# Designing a minibinder against a bacterial multi-ubiquitin domain-containing protein

Target sequence: MSPEDKPSKPEKPDNPSRYEIIVNGQVQEVPSATVTFEQIVALAFPEHSSNTDLTFVITYRKAHSPKEGSLAEGGSVEVKHRGTIINVTFTRRS

Starting binder: SERRTLEQLVRLLEILVDEDEVEDPLEFIREVAESMRGKVPGRKVERILEEILKELEGKDPKEQKRVIRRIIRKMREELEREEEEEEN

The predicted pose of the binder on its target:
């Protein structure tokens, strides 16, 4: 078994710069595997994304590494090319 | 809109069957259904998801994906029929 069994076929049939994630049950396209907290909020609740009275809670599953977890404000998640699931909710800040 | 939500659901199901990393289609659809609960309009979508979950129960992943592909075809046919009616 060769220690250089890296993918020798870098050629994907499609454009790899398009990632399809599932945000609150909605398929969304993002241009990069690195998806930020702020991007996700804007995808999930575009009309609330700049509302400082709200606290957003983000969890994710089927991501790259780590495969699942919670995403904090200012952080980002590494998503798979397709099929990463992201859940977003909000509450009012106290 | 309910139509846009159904189009999104079809796309979700297509991702499920096309990605080899989805090892448990039933779990995938449960997660999607939960994420949509109370956040999207249309009780029709919720009923469709519940029916899908019921049809997948007791089947192995290969059979589950086969069922999902059949549902995708049926949903796409319905969406195309509705589009033609609206244009006329």

All structures and changes in binding described here are computed predictions, not measurements.

## Binder helices 1 and 2

The first design combines L12N+E21M+V32L, in helix 1, the loop after it and helix 2. The starting binder, which serves as the template, has no reliable placement on the target, so the old residues have no assignable contacts. The combination is computed to be unfavorable. Its placement is also uncertain, leaving no structural explanation and no way to separate the three changes.

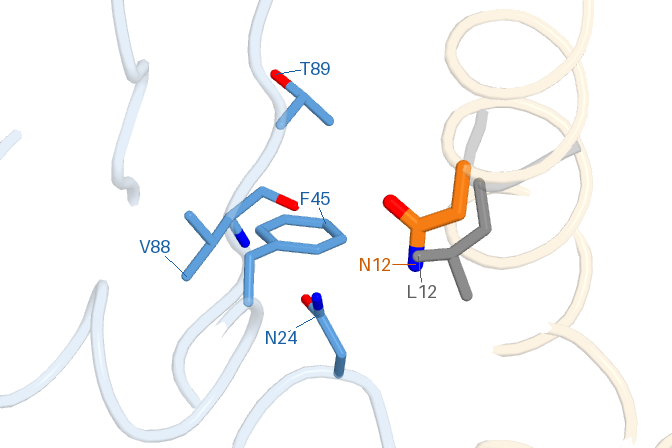
L12N near target N24, F45, V88 and T89, with the old binder laid onto the new pose (old side chain gray, new one orange, target residues blue). Each close-up shows one of several predicted models, with close polar atoms joined by dashes; the text counts only contacts that most of the models share.

Q8Y puts an aromatic ring in place of a helix 1 glutamine that has no established partner. Predicted affinity decreases. The model still cannot dock the binder with confidence, so this says little about what position 8 needs.

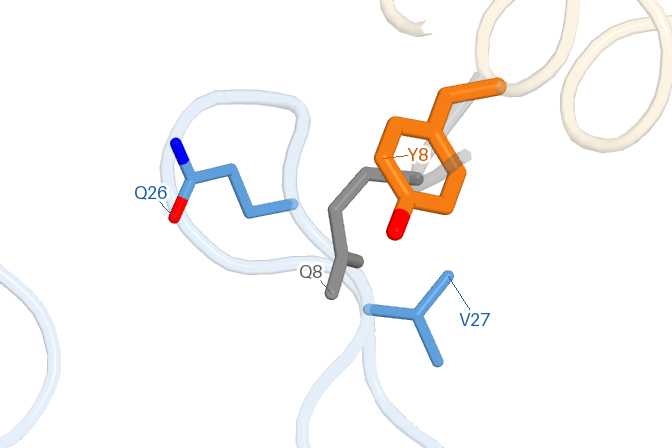
Q8Y with target Q26 and V27.

In helix 2, E31Y replaces a glutamate whose contacts are likewise unknown. The change is predicted to be deleterious. Again there is no trustworthy pose from which to draw a reason, and the starting binder remains the template.

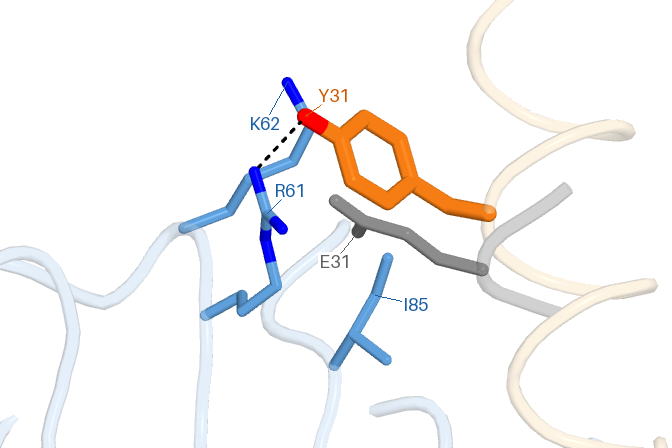
E31Y with target R61, K62 and I85.

## Helix 1 and the surface around target V27 and R82

D18E lengthens an acidic side chain in helix 1, where the aspartate has no defined contacts. It is predicted to stabilize the complex and becomes the template. The binder now takes a definite position, with E18 forming a salt bridge to target R82. The extra methylene plausibly helps the carboxylate reach the arginine, although there is no dependable earlier pose for comparison.

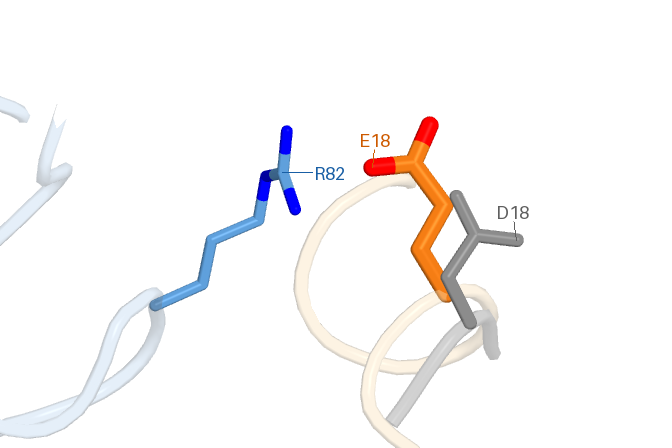
D18E with target R82, the old binder laid onto the new pose.

Q8N shortens the amide side chain at position 8, where the glutamine hydrogen-bonds to the backbone of target V27. Predicted affinity increases greatly, and the change is kept. N8 bonds to the backbone of both G25 and V27 and rests against target Q26. In helix 2, binder S35 trades a hydrogen bond to the G25 backbone for one to target N87. The shorter amide probably fits the spacing of the exposed backbone groups better, with less flexibility to give up on binding.

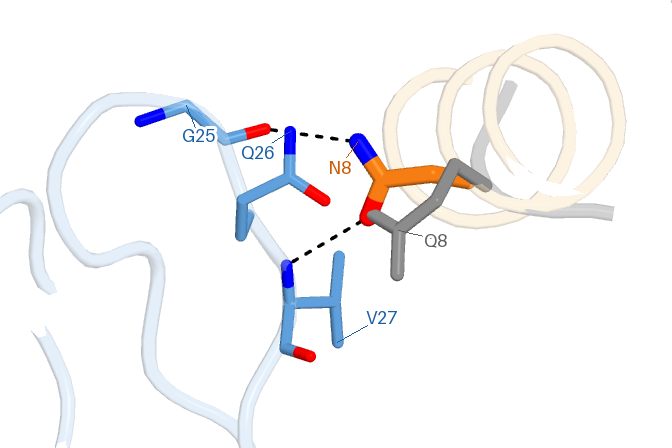
Q8N with target G25, Q26 and V27.

Farther along helix 1, I15N makes a hydrophobic position polar. The isoleucine lies against target V27 and R82. This change is predicted to destabilize the complex severely. The binder loses its defined placement, perhaps because asparagine cannot reproduce the isoleucine's nonpolar fit against the valine and the long arginine side chain.

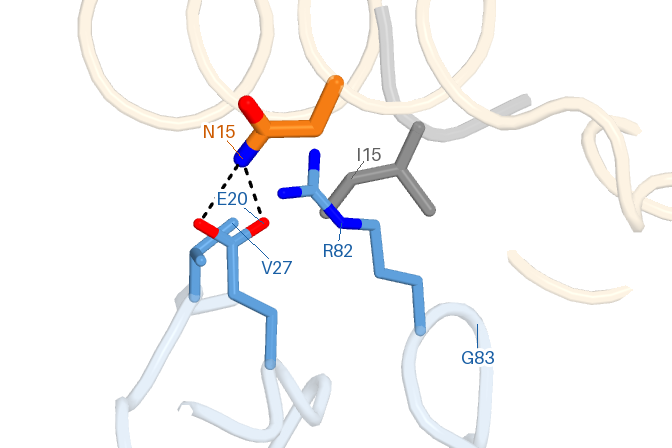
I15N with target E20, V27, R82 and G83.

R11Y+K39P changes helix 1 and the loop after helix 2. Binder R11 forms a salt bridge with target E20 and touches V27, though it also sits near the like charge of R82. Binder K39 leans on target N24. The modelled interface deteriorates sharply, and no credible pose remains. Tyrosine cannot supply the charge that paired with E20, and proline restricts the loop backbone, so either change could be responsible.

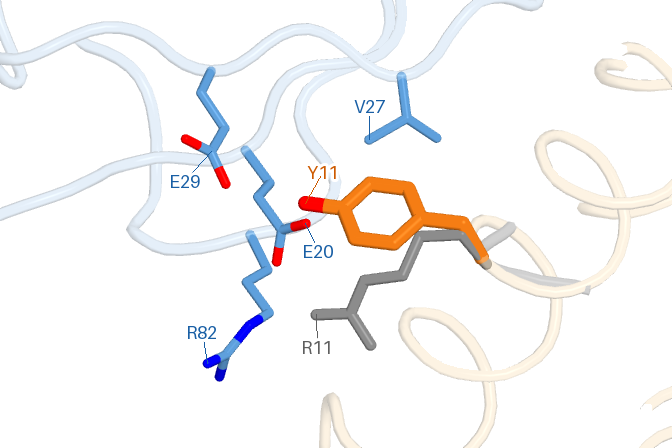
R11Y with target E20, V27, E29 and R82, the variant laid onto the earlier design's pose.

I15F offers a larger, aromatic side chain where the isoleucine meets target V27 and R82. It is computed to be strongly unfavorable, and the docking again becomes uncertain. Taken with I15N, this suggests that hydrophobicity alone is not enough: the site seems to need a particular size and shape. The template keeps I15.

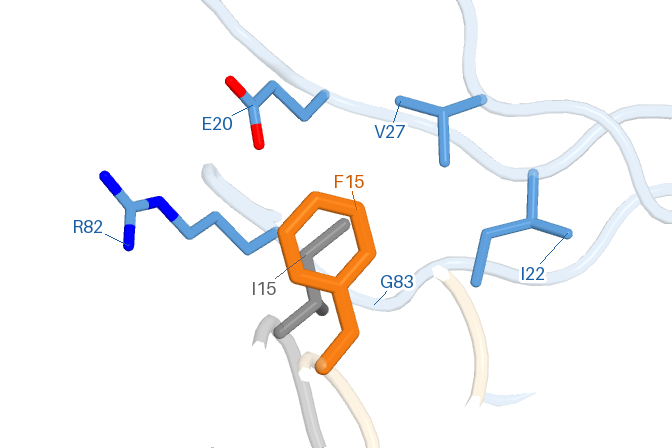
I15F with target E20, I22, V27, R82 and G83.

## Helix 2, the following loop and the rim of the interface

L12I+M36G+E55R spans three helices. Binder L12 contacts target I22 and V27, M36 only grazes N24, G25 and Q26, and E55 in helix 3 has no lasting contact. The set is predicted to be beneficial, and all three changes enter the template.

I12 touches V27 but not I22, G36 stays marginally in contact with N24 and G25, and R55 has no steady partner. Elsewhere, binder V32 settles against target I22 and I85, and binder E31 gains a salt bridge to K62, while S35 loses its contacts with N24 and N87. Smaller or differently branched side chains may let helix 2 seat differently on the target's strands, but no single change can be credited.

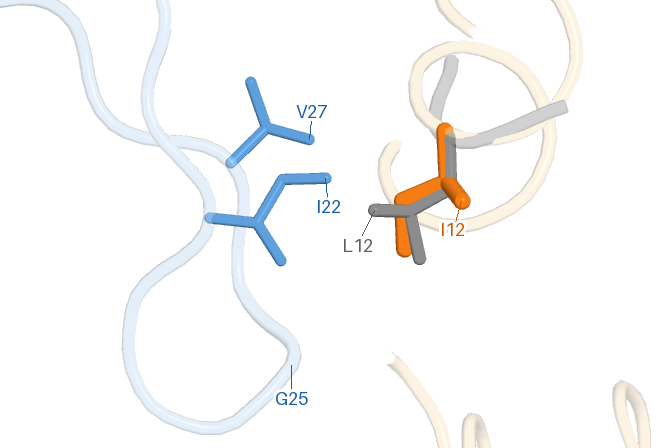
L12I with target I22, G25 and V27.

V45A+E82L alters helices 3 and 4. Binder V45 just brushes target G25 and Q26, and binder E82 makes no persistent contact. Predicted affinity increases, so the pair is carried forward. Neither new residue holds a contact with the target, although the hydrogen bond from binder S35 moves from the backbone of G25 to that of I86. The contacts do not clearly explain the gain, which may be indirect.

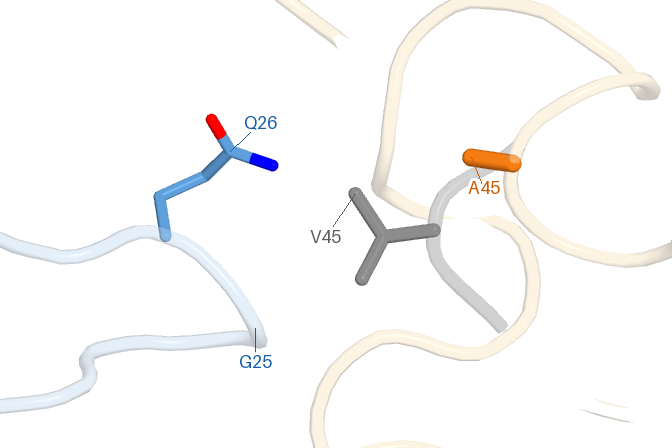
V45A with target G25 and Q26.

E27D shortens a helix 2 glutamate that forms a salt bridge with target K62. The change is predicted to be neutral and is not adopted. D27 makes the same bridge, probably because the flexible lysine can reach a carboxylate at either distance.

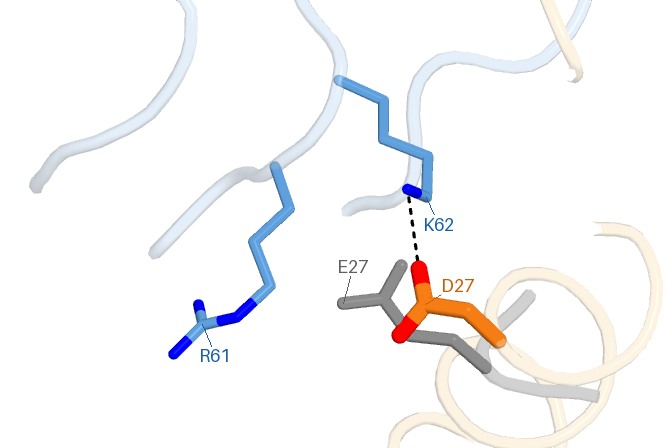
E27D with target R61 and K62.

K39Y places an aromatic ring in the loop after helix 2, where the lysine rests on target N24. Predicted affinity is essentially unchanged, and the template stays as it is. Y39 keeps the N24 contact and also reaches target F45, while binder S35 swaps its bond to the I86 backbone for one from its own backbone to N87. Reaching F45 does not appear sufficient by itself for a gain.

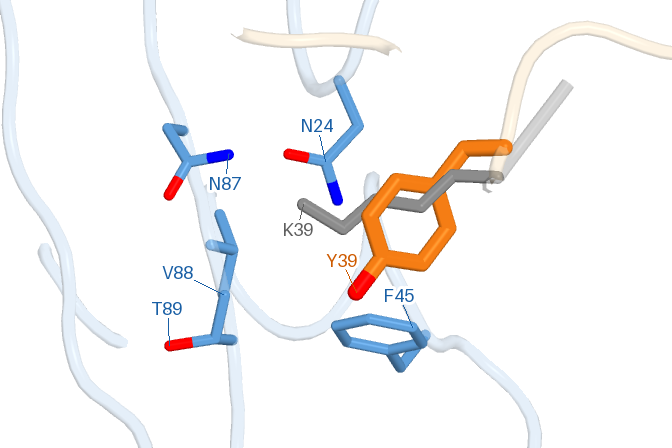
K39Y with target N24, F45, N87, V88 and T89.

V32I adds one carbon to the helix 2 valine that sits against target I22 and I85. The modelled interface neither improves nor deteriorates appreciably, so V32 stays. I32 touches the same two isoleucines. Binder S35 gains contact with N24 but loses its bond to I86, and the bridge from binder E31 to K62 disappears. This hydrophobic patch seems to accept either branched side chain.

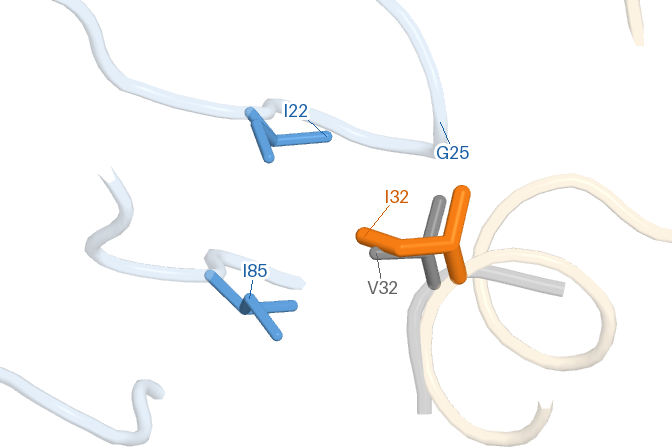
V32I with target I22, G25 and I85.

V40P+L53V+E84A changes the loop and helices 3 and 4. Binder V40 makes only glancing contact with target Q26, and L53 and E84 have no regular partners. The combination is predicted to be neutral and is set aside. None of the new residues engages the target steadily, and binder S35 picks up a hydrogen bond to the G25 backbone. Little effect is consistent with these positions lying at or beyond the rim.

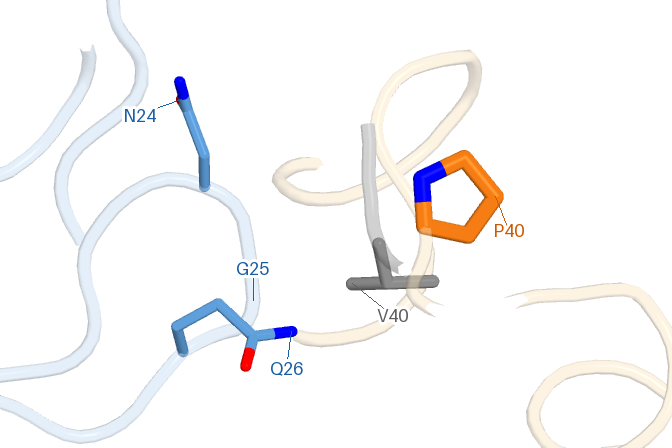
V40P with target N24, G25 and Q26.

## The target surface from E20 and V27 to R61 and K62

N8M+I15L+F28P changes three interface residues. Binder N8 bonds to the backbone of target G25 and V27 and touches Q26. I15 in this template contacts E20, V27 and R82, and F28 in helix 2 lies against I22, K62 and I85. The design is predicted to destabilize the complex greatly, and its placement becomes unreliable. Methionine lacks the hydrogen-bonding amide, leucine branches at a different point, and proline removes the aromatic ring and tends to disrupt a helix. Any of these could contribute.

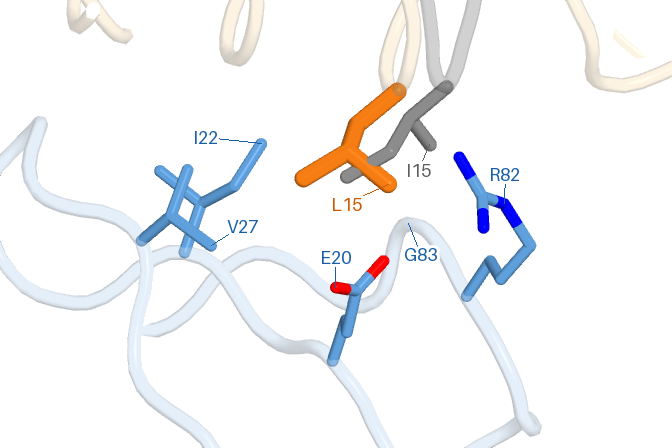
I15L with target E20, I22, V27, R82 and G83.

R11A+I15M+E21V alters helix 1 and the loop that follows it. Binder R11 pairs with target E20 and touches V27, I15 contacts E20, V27 and R82, and binder E21 forms a salt bridge with target K80. Predicted affinity decreases steeply, and the template is retained. The model no longer finds a convincing pose. Removing the charges at 11 and 21 while reshaping position 15 probably costs both electrostatic and steric fit, in unknown shares.

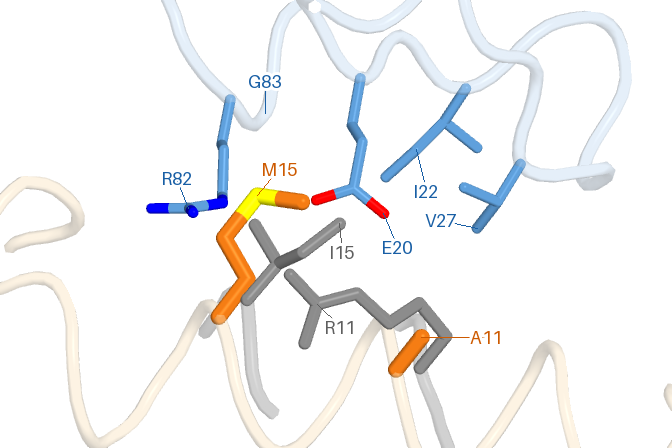
I15M and R11A with target E20, I22, V27, R82 and G83, the variant laid onto the earlier design's pose.

E31T+K39M+G42F changes helix 2 and the loop after it. In the template, binder E31 lies along target R61 and forms salt bridges with R61 and K62. K39 contacts N24, and G42 has no consistent contact. The combination is computed to be favorable and becomes the template.

T31 hydrogen-bonds to R61 and nestles against R61, K62 and I85. M39 touches N24 and F45, and F42 covers target G25. The backbones of binder S35 and P41 gain hydrogen bonds to N87 and Q26, respectively, and binder R11 moves against E20. The contact of I12 with V27 and the bond from S35 to I86 are lost. Broader packing may outweigh the salt bridges given up at position 31, but the changes are not isolated. Since Y39 also reaches F45 without a gain, that contact alone is an unlikely explanation.

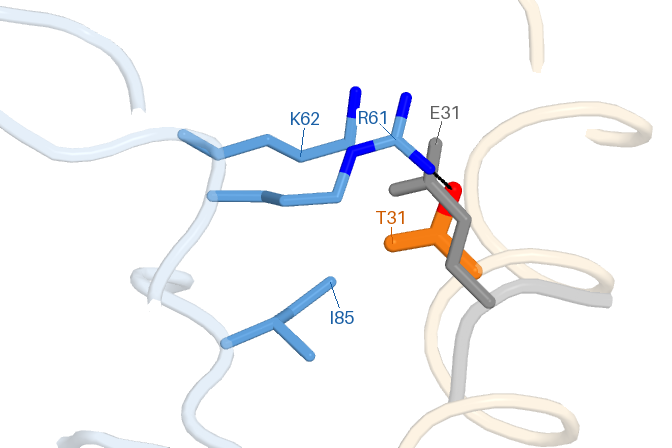
E31T with target R61, K62 and I85.

## The resulting complex

That design is the best overall. It carries Q8N+L12I+D18E+E31T+M36G+K39M+G42F+V45A+E55R+E82L, has a confidently modelled interface, and is predicted to bind far more strongly than the starting binder.

Final binder: SERRTLENLVRILEILVEEDEVEDPLEFIRTVAESGRGMVPFRKAERILEEILKRLEGKDPKEQKRVIRRIIRKMREELERLEEEEEN

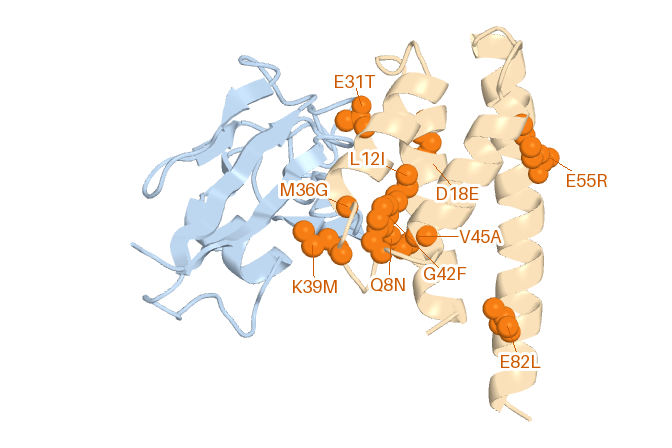
The whole final complex, with the target pale blue, the binder pale orange and the side chains that differ from the start shown as orange spheres.

## What this target wants from a binder

On helix 1, the predictions favor a short amide at position 8 to bond with the backbone of target G25 and V27, and isoleucine at 15 against V27 and R82. Asparagine and phenylalanine at 15 are each strongly disfavored, while leucine and methionine appear only within unfavorable combinations. Arginine at 11 pairs with target E20, and both designs that replace it fare much worse, though each carries other changes.

Acidic binder residues suit the target's basic side chains in these models. Binder E21 pairs with K80, and E27 with R61 and K62, with aspartate doing about as well at 27. Glutamate is favored over aspartate at 18, although in the final complex it is binder E19 that bridges to R82.

On helix 2, F28 and a branched aliphatic residue at 32, valine or isoleucine, cover the hydrophobic patch around target I22 and I85. T31 beside R61 and K62 is favored as a group with the nonpolar loop residues M39 and F42, which extend the interface to N24, F45 and G25. The backbones of binder S35 and P41 add hydrogen bonds to N87 and Q26.

The predictions argue most clearly against polar or aromatic replacements for I15. With less certainty, they also argue against removing the amide at 8 or the charges at 11 and 21, and against proline at 28 or 39.